# Minibinder designs against a Planctomycetota J domain-containing protein

The target was a J domain-containing protein from Planctomycetota, possibly a single domain of it.

Target sequence: MTMKQDPYELLGIERTFEIDPDLLQKRYVALSAQHHPDKFVDPIEQMDAAEMSSSINTAFQSLKDDELRANVLLELMGGPTKEQDKSLPPTLLMEMMEVREEMEEAVEQKNNDVVQKLRQWAIEEREEYLGMLGQLFAKIGKDQVTEEQGKQIRLHLNSLRYIERMLEQTPEEV

Starting binder sequence: MEEFPEEVQEDLFRFLLEQADRLSPESREALQALKEFFEEQGFDAPLSPEQREALRRIVEEVEQ

Predicted complex (target, then binder):
């Protein structure tokens, strides 16, 4: 089995950027239970169930996270992967270098007010990028992306990756 | 935490090197100076205020 399987098809949910997280969770739980290896006695069926269970989990993880889901959806719509379009947001990266330096100083000085302010900036940037992605995907609907649409979405996703990395790598408080 | 500052700075710098043909001679010279600095000190080296301002001007030129 390849890693290119459509996670929307596997989980049986509509191929959209905006999804119902409760529905996603319910589909995941139901499918996982249905394909759990413990429900089978035959060793071949147990191996098939384990493989399916792994595929279900991979699909769930790819749709659960907004950033991962947007990347999956863009690729399904014929848009470029990060490897195919490495466009960078240089002005954002310049700003992030400055924010990162201020964050390091704040953490060293245990200045929680500044740490929270800088994390809030990143959270607001993340929400702005996710909002723009949501609007773009909604406007395109179920069509394949044009070259221009794909490049625009890809640039937003490349930008979002830097914001998400900052949030993953900085303390929530000091 | 160490990986984040190095990666952002390295990614920006490598992108600007790819854009060198679009830069003015002055900006190209400044980029070359930054290249020599990073080759000696590593991409995770903190930039001086003067180096940071030079980098900002290069970014602005690319974004025109």
């Amino acid at each position: 089995m390849t890693m290119k399987q459509d996670p929307y098809e596997l989980l049986g949910i509509e191929r959209t950027f905006e999804i119902d997280p409760d529905l996603l969770q319910k589909r995941y739980v139901a499918l996982s239970a249905q394909h759990h290896p413990d429900k089978f006695v035959d060793p071949i069926e147990q191996m098939d169930a384990a493989e399916m269970s792994s595929s279900i989990n991979t699909a769930f993880q790819s749709l659960k996270d907004d950033e991962l889901r947007a990347n999956v959806l863009l690729e399904l719509m014929g848009g470029p992967t990060k490897e195919q379009d490495k466009s960078l947001p240089p002005t954002l990266l310049m700003e992030m270098m400055e924010v990162r330096e201020e964050m390091e100083e704040a953490v060293e000085q245990k200045n929680n007010d500044v740490v929270q302010k800088l994390r809030q900036w990143a959270i607001e940037e993340r929400e702005e990028y996710l909002g723009m992605l949501g609007q773009l995907f909604a406007k395109i609907g179920k069509d394949q992306v044009t070259e221009e649409q794909g490049k625009q979405i890809r640039l937003h996703l490349n930008s979002l990756r830097y914001i998400e990395r900052m949030l993953e790598q900085t303390p929530e408080e000091v | 935490m160490e990986e984040f500052p190095e990666e952002v700075q390295e990614d920006l710098f490598r992108f600007l090197l790819e854009q060198a043909d679009r830069l003015s001679p002055e900006s190209r010279e400044a980029l070359q100076a930054l290249k020599e600095f990073f080759e000696e000190q590593g991409f995770d080296a903190p930039l001086s205020p003067e180096q940071r301002e030079a980098l900002r001007r290069i970014v602005e030129e690319v974004e025109q």

All structures and binding effects described here came from computation rather than measurement.

## 1. D11->F and L12->A

In the binder's first helix, D11 hydrogen-bonded to and rested against target Y162, while L12 lay against target P90, L93 and M94. The variant was scored against the parent sequence, and its predicted binding was judged far worse. No reliable bound structure emerged. Phenylalanine cannot keep the hydrogen bond, and alanine would leave a hydrophobic patch uncovered, so either edit could have been responsible.

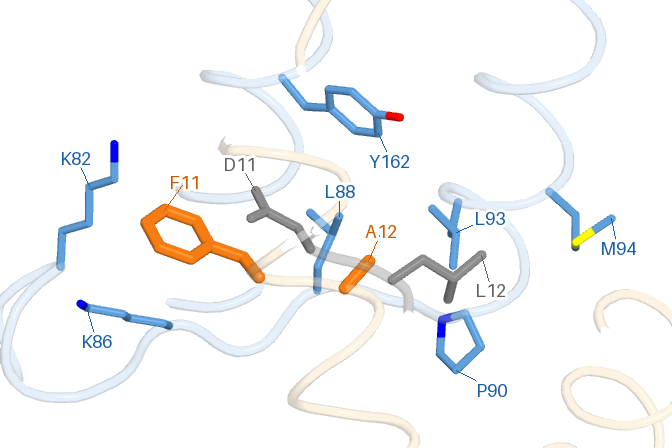
Binder edits L12->A and D11->F near target L88, P90, L93, M94 and Y162, with old side chains in gray, new ones in orange and target residues in blue. These views use one predicted model apiece and draw its polar contacts as dashes; the discussion ignores those that don't recur across predictions.

## 2. E2->D and F15->E

Binder E2, in the N-terminal loop, had no consistent target contact, and F15, in helix 1, leaned on target L88 and P90. The pair was annotated as probably neutral for predicted binding, and the parent sequence was retained. E15 contacted target S87 and L88 and hydrogen-bonded to the L88 backbone, while D2 sat near the like-charged target E104. Polar gains may have offset that repulsion and the lost aromatic packing.

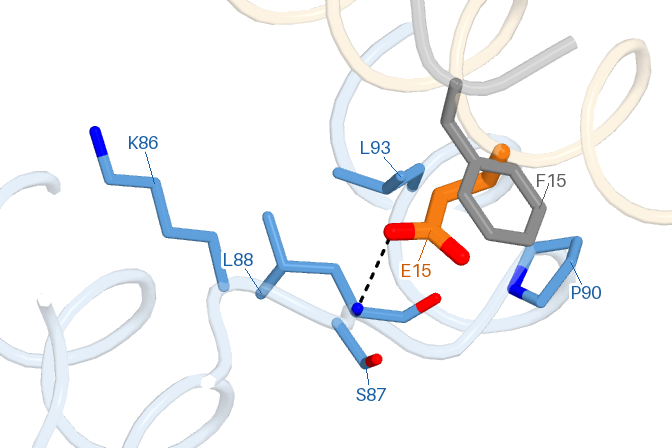
Binder edit F15->E beside target S87, L88 and P90.

## 3. V8->I and E63->S

Binder V8, in helix 1, touched target L93 and Y162, and E63, in helix 3, touched target P90. Predicted affinity stayed about the same, so neither edit was kept. The longer I8 additionally reached target M97, and S63 hydrogen-bonded to target T91, apparently without net benefit.

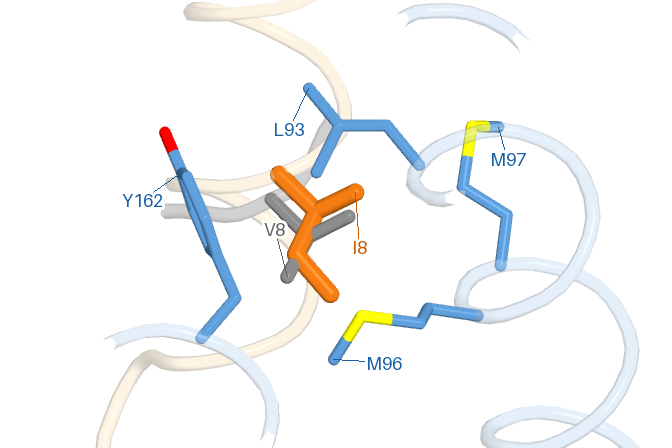
Binder edit V8->I among target L93, M96, M97 and Y162.

## 4. P5->A and L12->D

Binder P5, early in helix 1, only grazed target R100, whereas L12 covered target P90, L93 and M94. Computed affinity was far lower than that of the parent sequence. The complex could not be modelled with confidence. Placing a carboxylate against nonpolar side chains is costly, which made L12->D the likelier cause.

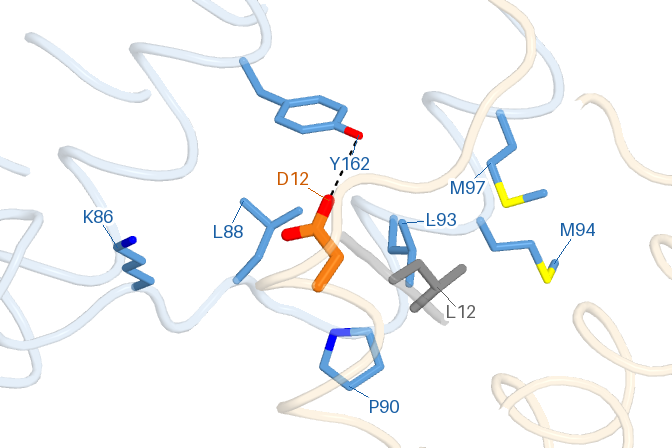
Binder edit L12->D facing target P90, L93, M94 and M97.

## 5. L47->D and L55->A

Binder L47, in a loop, brushed target M97, and L55, in helix 3, sat against target M94 and M97. When the variant was compared with the parent sequence, its modelled binding was judged much worse. Its placement on the target was uncertain. Both edits removed hydrophobic bulk near the methionines and might also have loosened the binder's own fold.

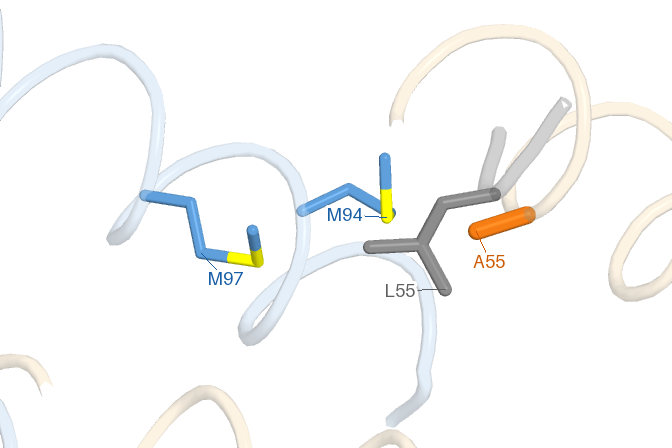
Binder edit L55->A opposite target M94 and M97.

## 6. E2->L and L12->Y

Binder E2 lacked a stable partner on the target, while L12 occupied the patch formed by target P90, L93 and M94. These edits were classed as probably giving a far weaker binder in the prediction. No dependable binding mode was found. Since both smaller and larger replacements of L12 had now accompanied large losses, the patch seemed to require a close match in shape.

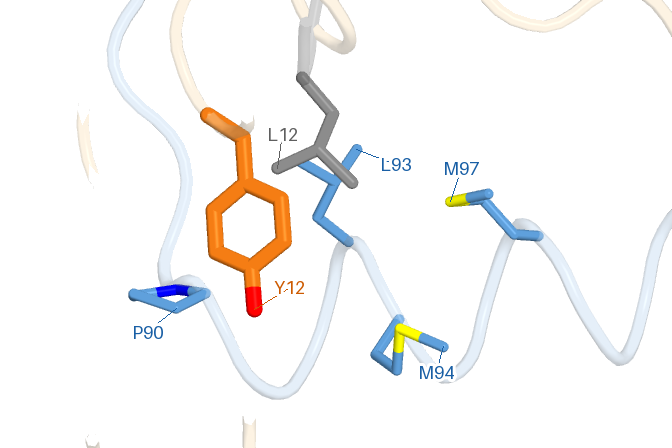
Binder edit L12->Y beside target P90, L93, M94 and M97.

## 7. D11->W and L55->M

Binder D11 hydrogen-bonded to target Y162, and L55 contacted target M94 and M97. Predicted affinity fell sharply. The model gave no trustworthy arrangement of the chains. Replacing a small hydrogen-bond acceptor with a bulky indole was the more drastic edit, although the flexible methionine at position 55 could also have contributed.

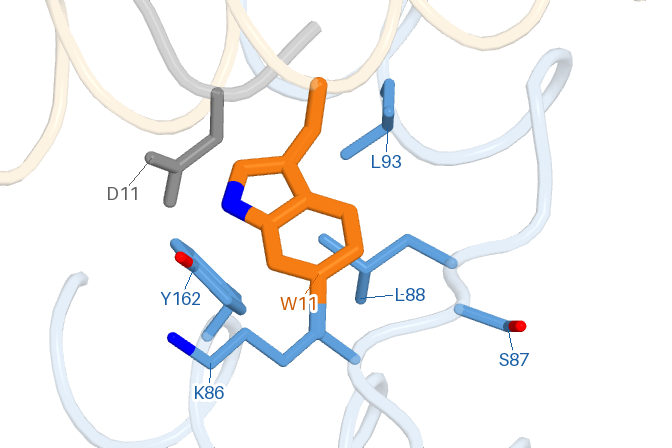
Binder edit D11->W near target L88, L93 and Y162.

## 8. E7->D and D11->N

In binder helix 1, E7 formed a salt bridge with target R165, and D11 engaged the hydroxyl-bearing target Y162. Relative to the parent sequence, computed affinity was much lower. D7 paired with target R100 instead, N11 still hydrogen-bonded to Y162 and also touched target L93, and binder F15 lost target L88. These modest shifts did not readily explain so large a drop, though the charge at position 11 may have mattered.

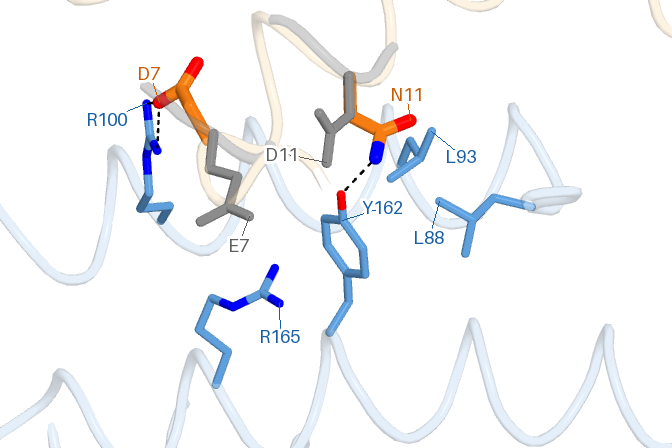
Binder edits D11->N and E7->D with target L93, R100, Y162 and R165.

## 9. E7->A and D11->N

These edits again replaced the binder acids that held target R165 (E7) and Y162 (D11). Assessed against the parent sequence, the variant was predicted to bind far worse. No convincing complex was obtained. D11->N was common to this design and the previous one, which cast suspicion on it, but both also altered E7.

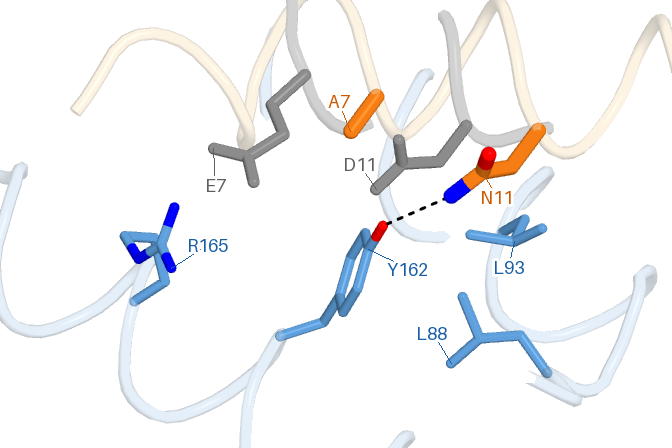
Binder edits D11->N and E7->A near target Y162 and R165.

## 10. E3->V and P5->A

At the start of binder helix 1, E3 made no lasting target contact and P5 lightly touched target R100. The change was annotated as probably neutral for computed binding and was not adopted. V3 grazed target Q169, A5 grazed target R100 and E104, and binder M1 settled against E104. Such peripheral contacts presumably contributed little.

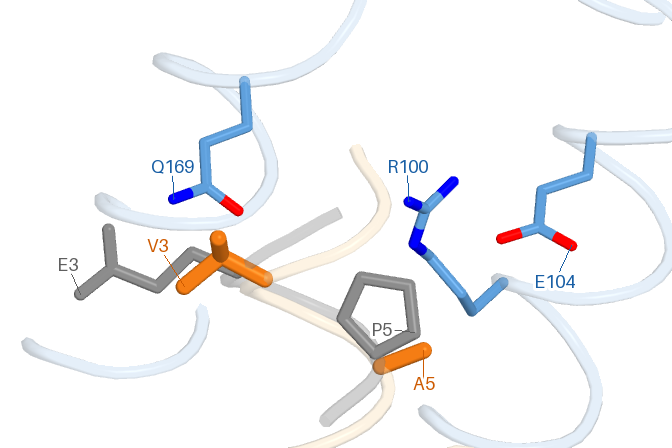
Binder edits P5->A and E3->V near target R100, E104 and Q169.

## 11. P5->L and V8->I

Binder P5 made only glancing contact with target R100, and V8 rested on target L93 and Y162. Predicted affinity went up, and this design became the parent sequence. L5 lay against target M97, R100 and E101, while I8 added target M96 and M97 to the valine's contacts. Binder F4 and E7 also engaged target Y162, although F15 lost target L88. Fuller hydrophobic coverage around M97 was a plausible reason, but V8->I had brought no evident gain alongside E63->S in design 3.

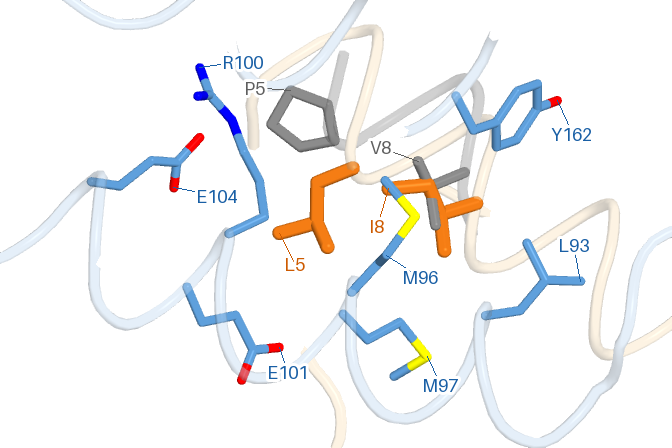
Binder edits V8->I and P5->L with target L93, M96, M97, R100, E101 and Y162.

## 12. L5->A and F15->E

In the new parent sequence, binder L5 touched target M97, R100 and E101, and F15 touched only target P90. Computed affinity was higher than the parent's, and both edits were carried forward. A5 retained only R100. E15 contacted target S87 and L88 and hydrogen-bonded to the L88 backbone, while binder L16 took up contact with P90. Glutamate may have suited the exposed backbone of this target loop, although it gave no net gain in design 2. Leucine was evidently dispensable at position 5 here.

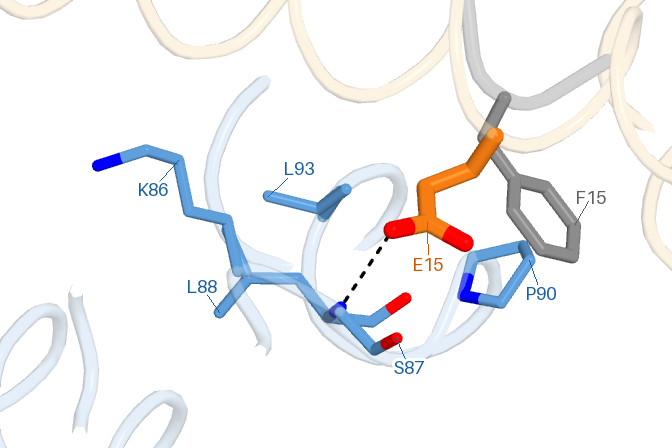
Binder edit F15->E alongside target S87, L88 and P90.

## 13. E7->K and E15->L

Binder E7 was salt-bridged to target R165, and E15 held the target loop at S87 and L88. Scored against the parent sequence, the variant was judged roughly equivalent in predicted binding and was set aside. K7 gave up the salt bridge but contacted and hydrogen-bonded to target Y162, and L15 touched L88 without the backbone bond. Neither acid therefore seemed essential, which further implicated D11->N in designs 8 and 9.

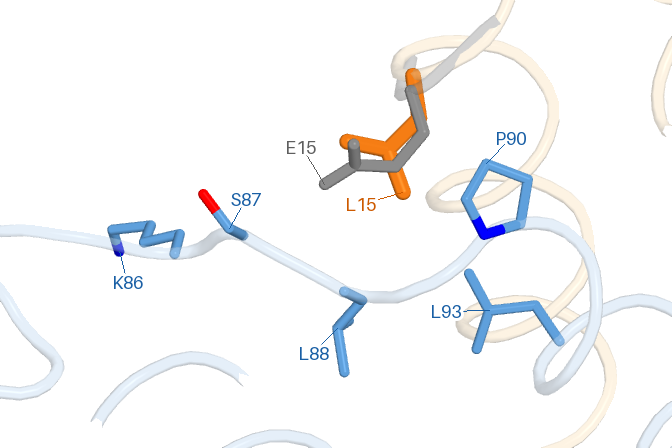
Binder edit E15->L beside target S87, L88 and P90.

## 14. E2->D and A20->R

Binder E2 now skimmed target R100, while A20, in helix 1, had no persistent target contact. The pair was annotated as probably improving predicted binding, and it entered the parent sequence. D2 formed a salt bridge with R100 and a backbone hydrogen bond to target E104, despite lying near that residue's negative charge. R20 still made no steady contact. The salt bridge, not seen for D2 in design 2, offered a possible explanation, but an indirect effect of R20 could not be excluded.

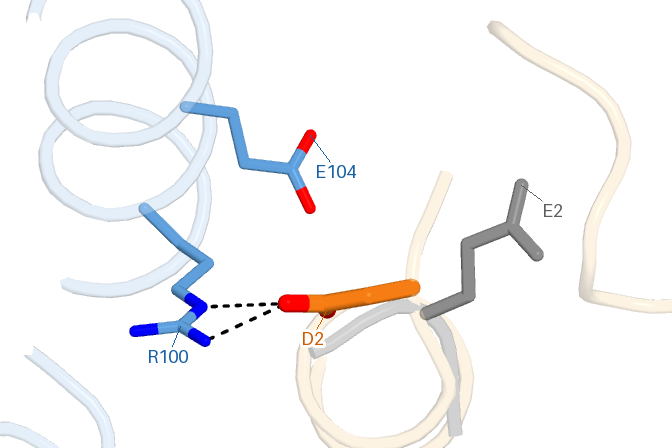
Binder edit E2->D near target R100 and E104.

## 15. Q9->K and E63->S

Binder Q9, in helix 1, lay against target M97, and E63 against target T91. Predicted affinity was essentially unchanged, leaving the parent sequence in place. K9 kept M97 and added a salt bridge to target E101, whereas S63 only brushed target P90 and T91. Binder D2 lost its backbone bond to target E104, and E15 lost target S87, so gains and losses may have cancelled.

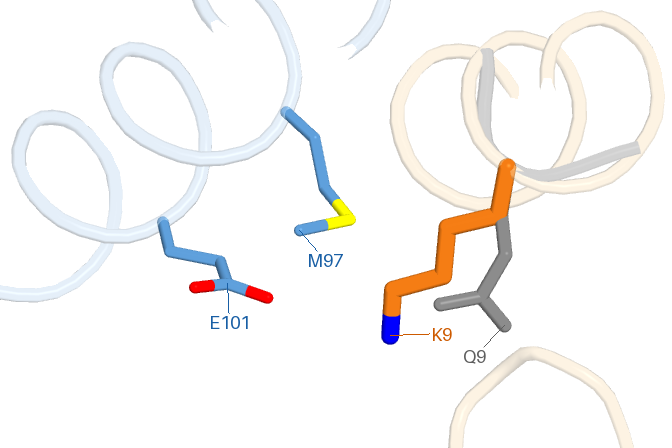
Binder edit Q9->K with target M97 and E101.

## 16. D2->N and L12->T

Binder D2 paired with target R100 and bonded through its backbone to target E104, and L12 rested on target P90, L93 and M94. Modelled affinity was far below that of the parent sequence. N2 merely grazed E104. T12 touched target L93 and M97 but not P90 or M94, and binder I8 lost L93. The short, polar threonine probably underfilled the patch, consistent with earlier L12 replacements, though the lost salt bridge may have added to the drop.

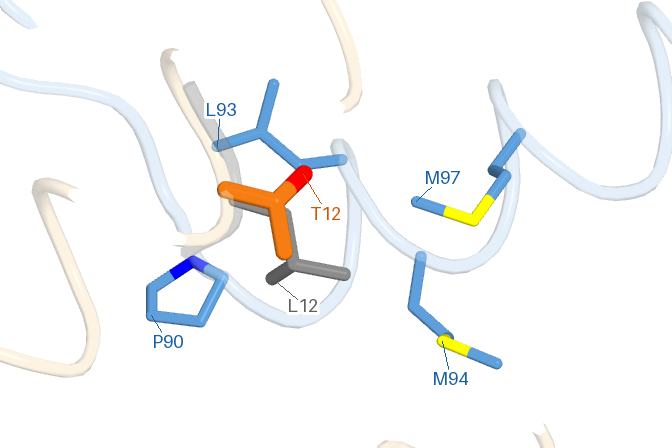
Binder edit L12->T facing target P90, L93, M94 and M97.

## Final design and interface preferences

Design 14 was the best overall, carrying E2->D, P5->A, V8->I, F15->E and A20->R. It was predicted to bind far better than the starting binder, with a confidently modelled interface.

Final binder sequence: MDEFAEEIQEDLFRELLEQRDRLSPESREALQALKEFFEEQGFDAPLSPEQREALRRIVEEVEQ

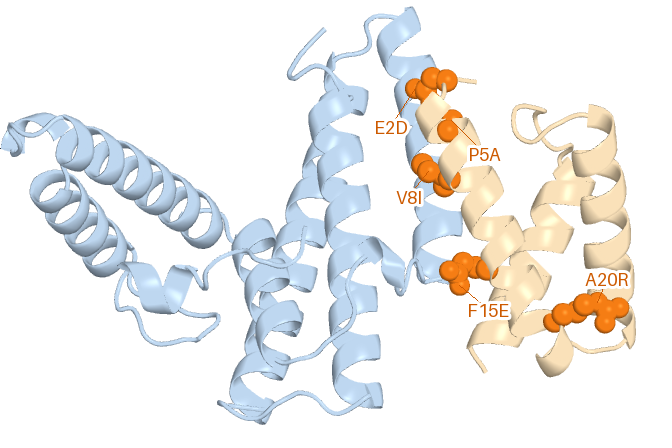
The whole final complex, with the target in pale blue, the binder in pale orange and side chains that differ from the start as orange spheres.

The predictions favored hydrophobic coverage of target P90, L93, M94, M96 and M97, supplied by binder F4, I8, L12 and L16 in helix 1 and by L55 and V59 in helix 3. They also favored aspartate at binder position 11, hydrogen-bonded to target Y162. Every design that replaced D11, L12 or L55 fared far worse, although each also carried another edit.

Around this core, the preferred model placed binder D2 and E7 against target R100 and R165, binder R52 and R56 against target E101 and E98, and binder E15 at the target L88 backbone. Binder positions 5, 7, 9, 15 and 63 tolerated substitution in at least one combination, and an extra polar contact did not reliably raise predicted affinity. The predictions argued most strongly against small, charged or bulky aromatic residues at position 12, aromatic or amide replacements at position 11, and stripping hydrophobic bulk from the binder surface facing target M94 and M97.